Engineer: The target is a heme-binding protein from Bilophila.

Target sequence: MNNAIPFRAVLDVLVRLESEAAGGAPVCVAIVNRTGKLAAFLSLDGTPERAGAIAQSKAYTAMRMELTTQAFHDRLVRENLSIADFCDPGFSTLPGGVPVFDETGRCIGGVGISGRKPQEDAELAERLVQKLMGKG

Starting binder: SEAMKRGLRIAEELKQLFLKEEGIEDPKDVQIEVEVEPDGDSLKFTFDIEIRPKGILPKRRIILFIPP

Co-folded model of the target and the binder:
């Protein structure tokens, strides 16, 4: 069985990005698969170049930890741990990373958004993942 | 070559999806430029999408990694 994010759902979400991001600064979106490799990336014109790398790190972190990057940050604070303790230089604790789960609860990827304030990135990422998981 | 065929079909699908999402009647108002390059065993497709009239909607760049 293919445990990848449905390709058609990815296209639908990417096409609708301007509507979902209405009225704010331009963003970019990174989608990683189960192995942590970049499967899809979208950039709106005007997005800072650094935002692409950050979005990819958020997506990767969320997939690897099976937590939003906000929840990962909160765990580090709660447990008095450093991000370095996880031995992965690709990790980010900036809000805006969200894991994607299939219907059985298995993590099949991650979404990262960058380009706005961290909470705005996180809210947009949550909405996109709801659509990828079939929630709309 | 199968990845190439799939990627070119995706370009057409993207065009149709943008026409529908934006309510555009004239297909010429959605312009998609496609670049392809190898990425290991996959093909990296870069789609640069511009929707007319220019300057109203932001240009979009979509990158997909399409396996063989």
């Amino acid at each position: 069985m293919n445990n990848a994010i449905p390709f058609r759902a990815v296209l639908d979400v990417l096409v609708r990005l301007e509507s979902e991001a209405a009225g704010g600064a331009p963003v970019c979106v990174a989608i990683v698969n189960r192995t942590g490799k970049l499967a899809a990336f979208l950039s709106l014109d005007g997005t800072p170049e650094r935002a692409g790398a950050i979005a990819q790190s958020k997506a990767y972190t969320a997939m690897r930890m099976e937590l939003t990057t906000q929840a990962f940050h909160d765990r580090l604070v709660r447990e008095n741990l450093s991000i370095a303790d996880f031995c992965d230089p690709g990790f980010s604790t900036l809000p805006g990373g969200v894991p994607v789960f299939d219907e059985t609860g298995r993590c099949i990827g991650g979404v990262g958004i960058s380009g706005r304030k961290p909470q705005e990135d996180a809210e947009l990422a949550e909405r996109l993942v709801q659509k990828l998981m079939g929630k709309g | 070559s199968e990845a190439m065929k799939r990627g070119l079909r995706i370009a057409e699908e993207l065009k149709q999806l943008f026409l529908k999402e934006e309510g555009i009647e004239d297909p010429k108002d959605v312009q998609i430029e496609v670049e392809v390059e190898p990425d290991g065993d996959s093909l990296k497709f870069t789609f640069d999408i511009e929707i007319r009239p220019k300057g109203i909607l932001p240009k979009r760049r979509i990158i997909l990694f399409i396996p063989p």

Analyst: All structures and binding effects here are computed, not measured.

Engineer: How does I10F/R60G compare with the starting binder?

Analyst: It is predicted to bind worse. On the binder's helix, F10 meets target F7 and L11 as isoleucine did. On its third strand, glycine gives up arginine's packing against target L44, while binder E21 loses its hydrogen bond to target S19. Either change could be responsible.

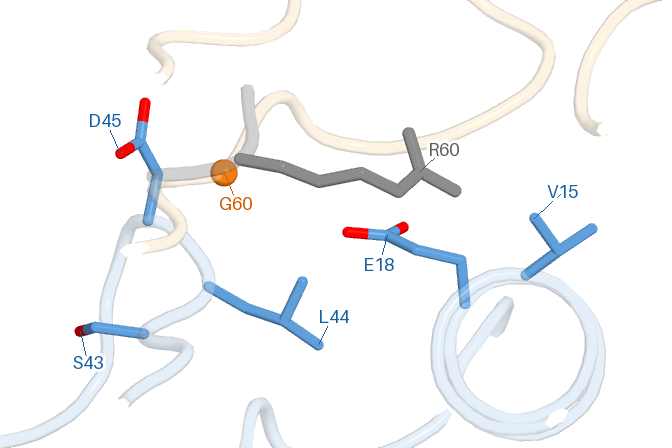
R60G near target V15, E18, S43, L44 and D45, with the old side chain gray, the new orange and target residues blue. In every panel, a dashed line is a polar contact in that particular model; the description keeps to bonds found in a majority of the models.

Engineer: What about F18Y/E22F, on the helix?

Analyst: It comes out far ahead in the prediction and becomes the baseline. Tyrosine keeps the contact with target V15 and adds a hydroxyl that hydrogen-bonds to target E18. Position 22 had no lasting contact, but phenylalanine lies against target V15, E18 and S19. These gains probably outweigh the losses, which include binder E21's salt bridge to target R16.

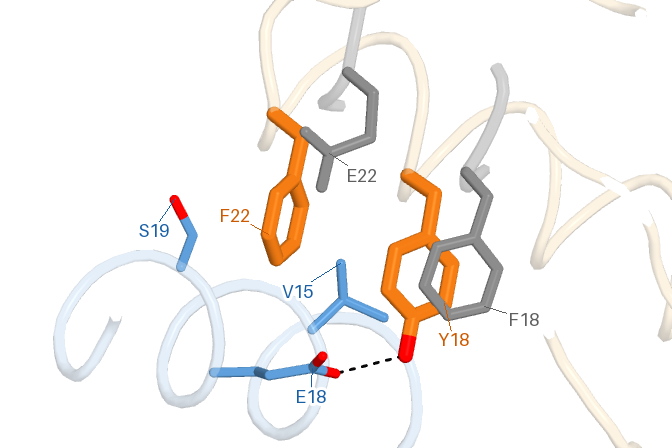
F18Y/E22F with target V15, E18 and S19.

Engineer: And L64Y/F65V, on the third strand?

Analyst: The prediction is about level, so the baseline stays. Position 64 trades target A40 for F7 and V10, hydrogen-bonding to F7's backbone. V65 retains phenylalanine's contacts with target L38 and A39. Both changes may be tolerated, or their effects may cancel.

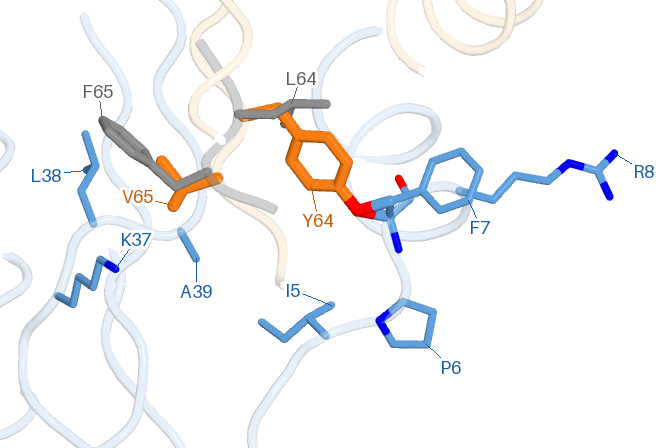
L64Y/F65V with target F7, L38, A39 and their neighbors.

Engineer: What does F22Q/I62R do?

Analyst: It is computed to be unfavorable. Q22 only grazes target E18, where the ring covered a patch of helix, and R62 loses isoleucine's fit against target L42. Both put polar groups in place of hydrophobic packing, which plausibly explains the cost.

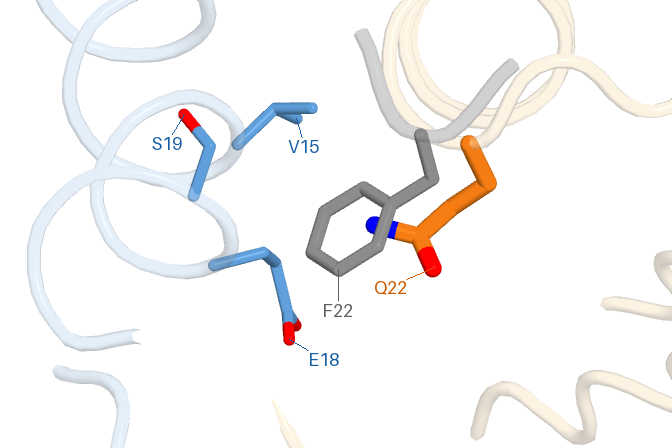
F22Q with target V15, E18 and S19.

Engineer: How about E21D/R61I?

Analyst: That variant falls far behind in the prediction. The shorter aspartate still reaches target V15 and S19 but loses R16. I61 keeps the backbone hydrogen bond to target S43. Reach at 21 or charge at 61 may matter, but the contacts hardly explain so large a drop.

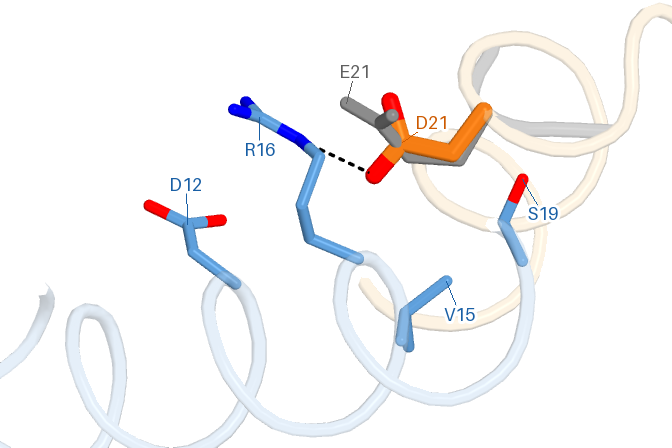
E21D with target D12, V15, R16 and S19.

Engineer: And K59Y/I63W?

Analyst: Predicted binding is worse. The backbone bonds from loop position 59 to target D45 and from strand position 63 to target F41 survive, and tryptophan also reaches target L38. These contacts leave the decline unexplained.

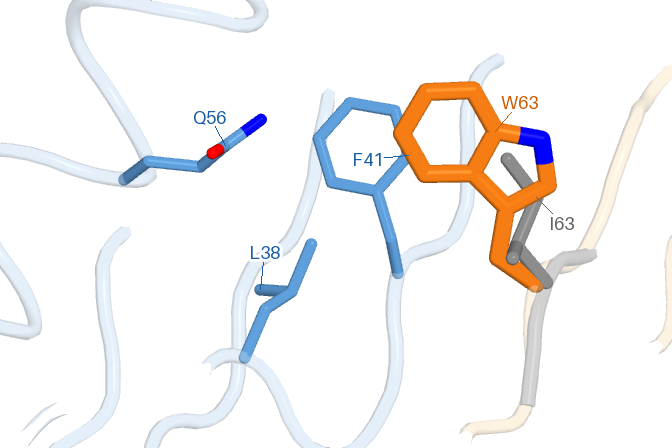
I63W with target L38, F41 and Q56.

Engineer: What happens with E13R/I62V?

Analyst: Computed binding is essentially unchanged, and the baseline stays. Helix position 13 only brushes target R8 with either charge. The smaller V62 loosens the contact with target L42, which suggests some slack there for a hydrophobic residue.

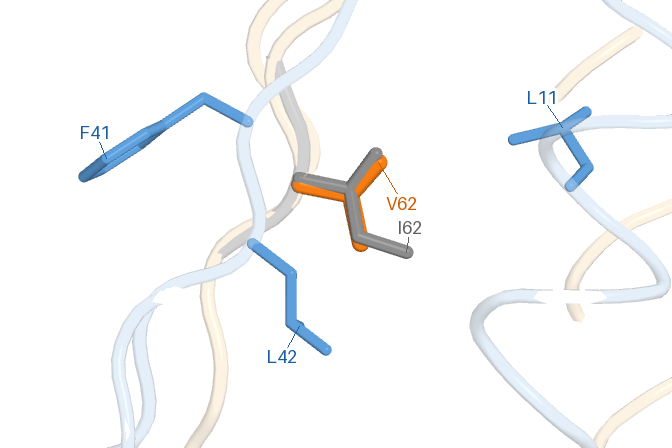
I62V with target L11, F41 and L42.

Engineer: And F22M/F65Y?

Analyst: It is computed to be strongly unfavorable. Methionine loses the ring's contacts with target V15 and S19 and just skims E18, so a flexible hydrophobic chain may be a poor substitute. Y65 preserves the contacts with target L38 and A39, though its hydroxyl could carry a cost too.

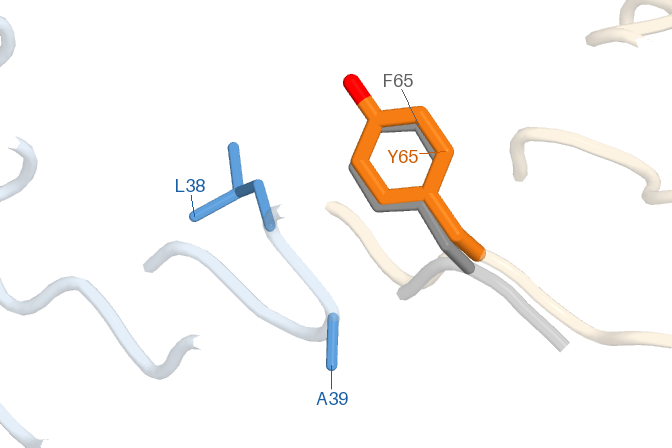
F65Y with target L38 and A39.

Engineer: How does F22V/R61W fare?

Analyst: It is predicted to bind far worse. Valine reaches only target E18, losing V15 and S19. Tryptophan keeps the backbone bond to target S43 and adds packing against F41 and S43. Losing the ring at 22 is a likely cause, although W61 may contribute.

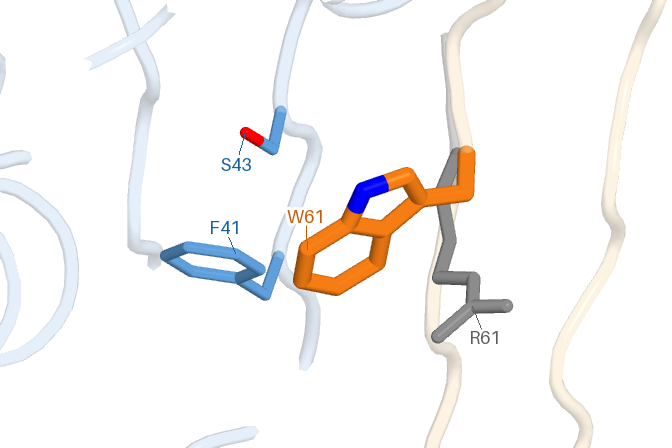
R61W with target F41 and S43.

Engineer: What about R60K/I63F?

Analyst: It comes out behind in the prediction. Lysine retains arginine's salt bridge to target E18 and contact with L44, and adds L42. F63 meets target F41 as isoleucine did. The contacts offer no clear reason for the loss.

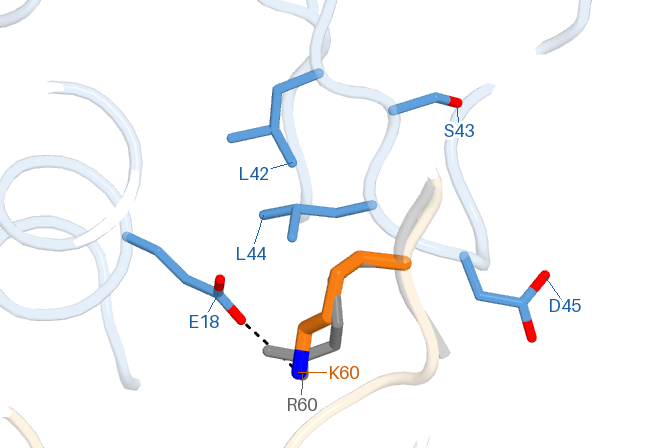
R60K with target E18, L42, S43, L44 and D45.

Engineer: And Y18N/R61F?

Analyst: Predicted binding is much worse. Asparagine still touches target V15 but loses the hydrogen bond to target E18, probably because it is too short. F61 keeps the backbone bond to target S43 but removes a positive charge, so the blame may be shared.

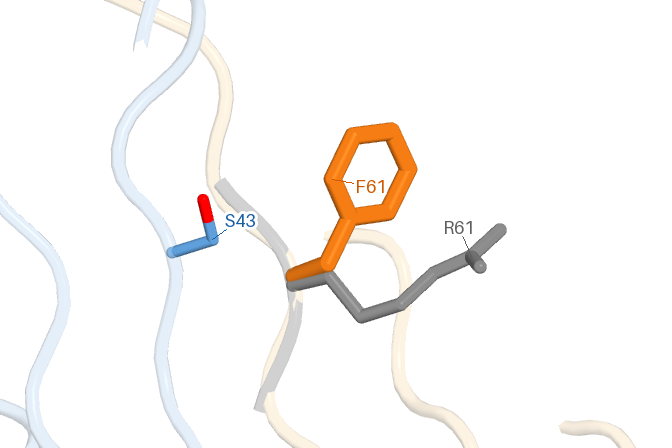
R61F with target S43.

Engineer: What does S42R/R60S do?

Analyst: It is computed to be favorable and becomes the baseline. On the binder's second strand, S42 had no stable partner, whereas arginine lies along target K37 and hydrogen-bonds to L38's backbone. S60 gives up target L44 and replaces the salt bridge to E18 with a hydrogen bond. The new anchor at 42 may drive the gain, but neither change appears alone.

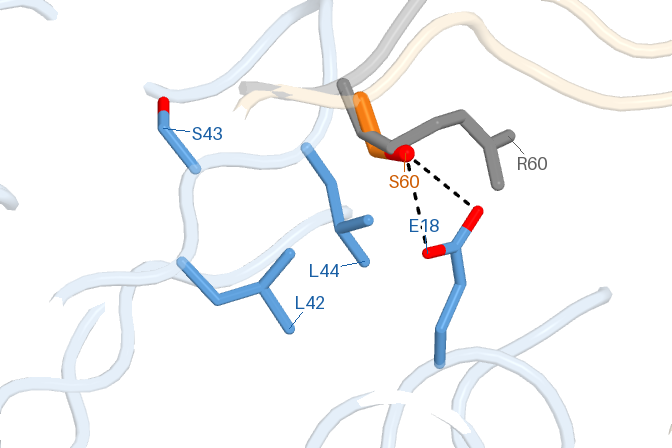
R60S with target E18, L42, S43 and L44.

Engineer: How about E13D/R42Y?

Analyst: It roughly ties in the prediction and is not carried forward. Aspartate keeps the salt bridge that E13 makes with target R8 in this baseline. Tyrosine rests against target K37 without the bond to L38, hinting that the packing matters more than that bond.

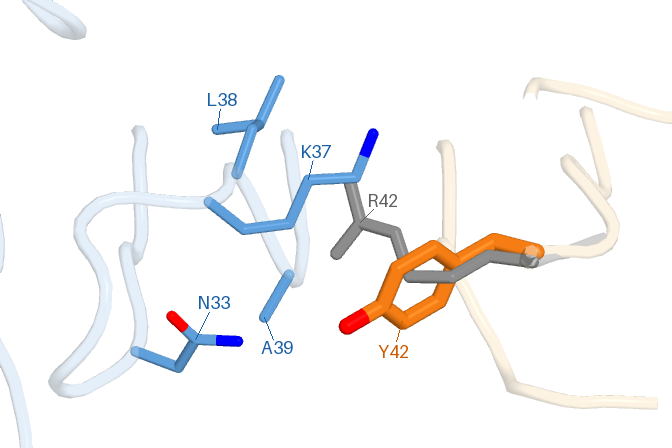
R42Y with target N33, K37, L38 and A39.

Engineer: And Y18K/F65Y?

Analyst: This variant comes out far behind in the prediction. Lysine touches target V15 and forms a salt bridge with E18, but lacks the ring's packing against that glutamate. Y65 keeps phenylalanine's contacts. A charge pair may not replace an aromatic surface, though Y65 could also hurt.

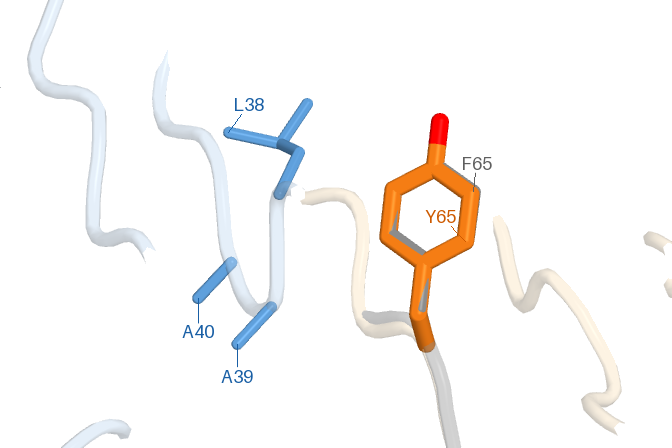
F65Y with target L38, A39 and A40.

Engineer: What about Y18Q/F65Y?

Analyst: It is predicted to bind worse than the baseline. Glutamine keeps target V15 and the hydrogen bond to E18, but not the packing there, and binder L14 and L64 lose target L11. Y65 again keeps its contacts. Since the previous variant shares F65Y, the smaller drop suggests glutamine suits position 18 better than lysine.

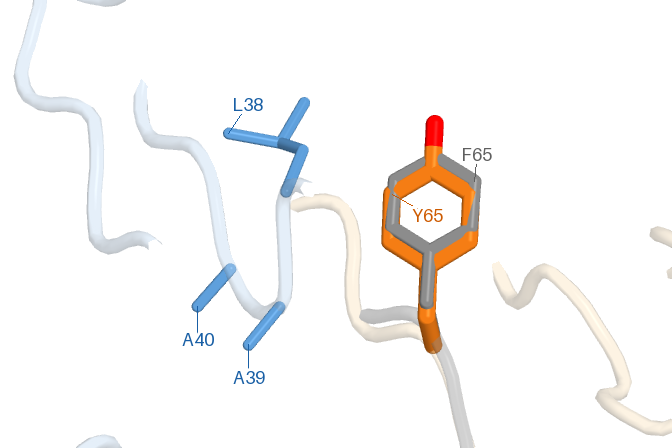
F65Y beside target L38, A39 and A40.

Engineer: And R42D/R61N?

Analyst: The pair is computed to be unfavorable. Aspartate loses arginine's contacts with target K37 and L38, perhaps because it is too short, like serine. N61 retains the backbone bond to target S43, and its share of the loss is unclear.

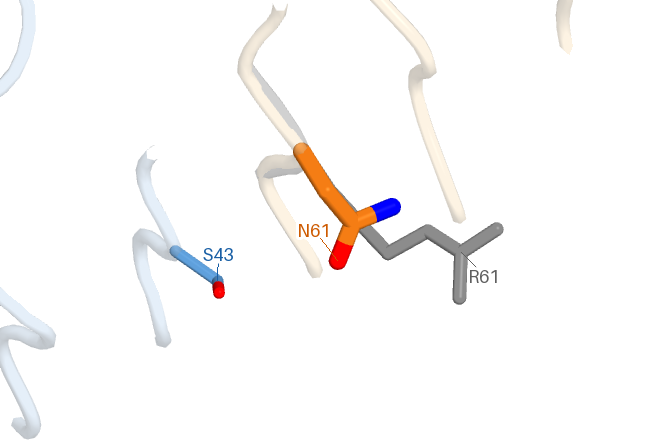
R61N with target S43.

Engineer: Which design is best overall?

Analyst: The one carrying F18Y/E22F/S42R/R60S, which is predicted to bind far better than the start and has a confidently modelled interface.

Its sequence: SEAMKRGLRIAEELKQLYLKEFGIEDPKDVQIEVEVEPDGDRLKFTFDIEIRPKGILPKSRIILFIPP

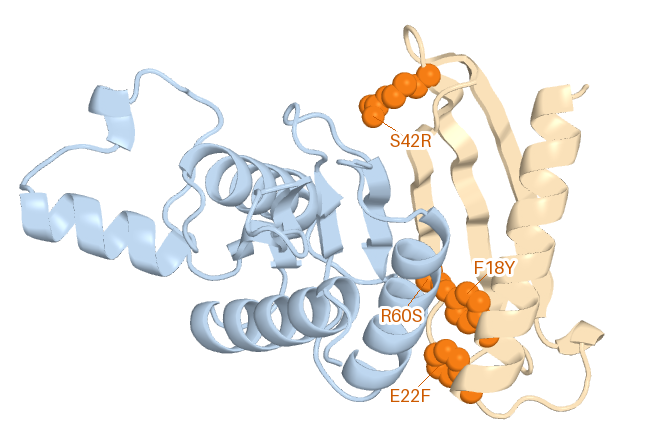
The whole final complex, with the target pale blue, the binder pale orange and side chains that differ from the start as orange spheres.

Engineer: So what does this target want from a binder?

Analyst: The predictions favor a strand paired with the target's strand, beside a helix covering the target's helix. Binder positions 59, 61, 63 and 65 make backbone hydrogen bonds to target D45, S43, F41 and A39. Hydrophobic binder residues I10, L14, L17, I62 and L64 cover target F7, L11, V15 and L42.

They also favor aromatic rings over target V15, E18 and S19: tyrosine at binder 18, for packing plus a hydrogen bond, and phenylalanine at 22. Binder 42 appears to suit a side chain long enough to lie along target K37, such as arginine or tyrosine. Alongside R42, serine suffices at 60.

The predictions argue against removing either helix ring, shortening E21, replacing R61, or putting an aromatic at 63 or tyrosine at 65. Each of those changes comes paired with another, so its individual cost remains uncertain.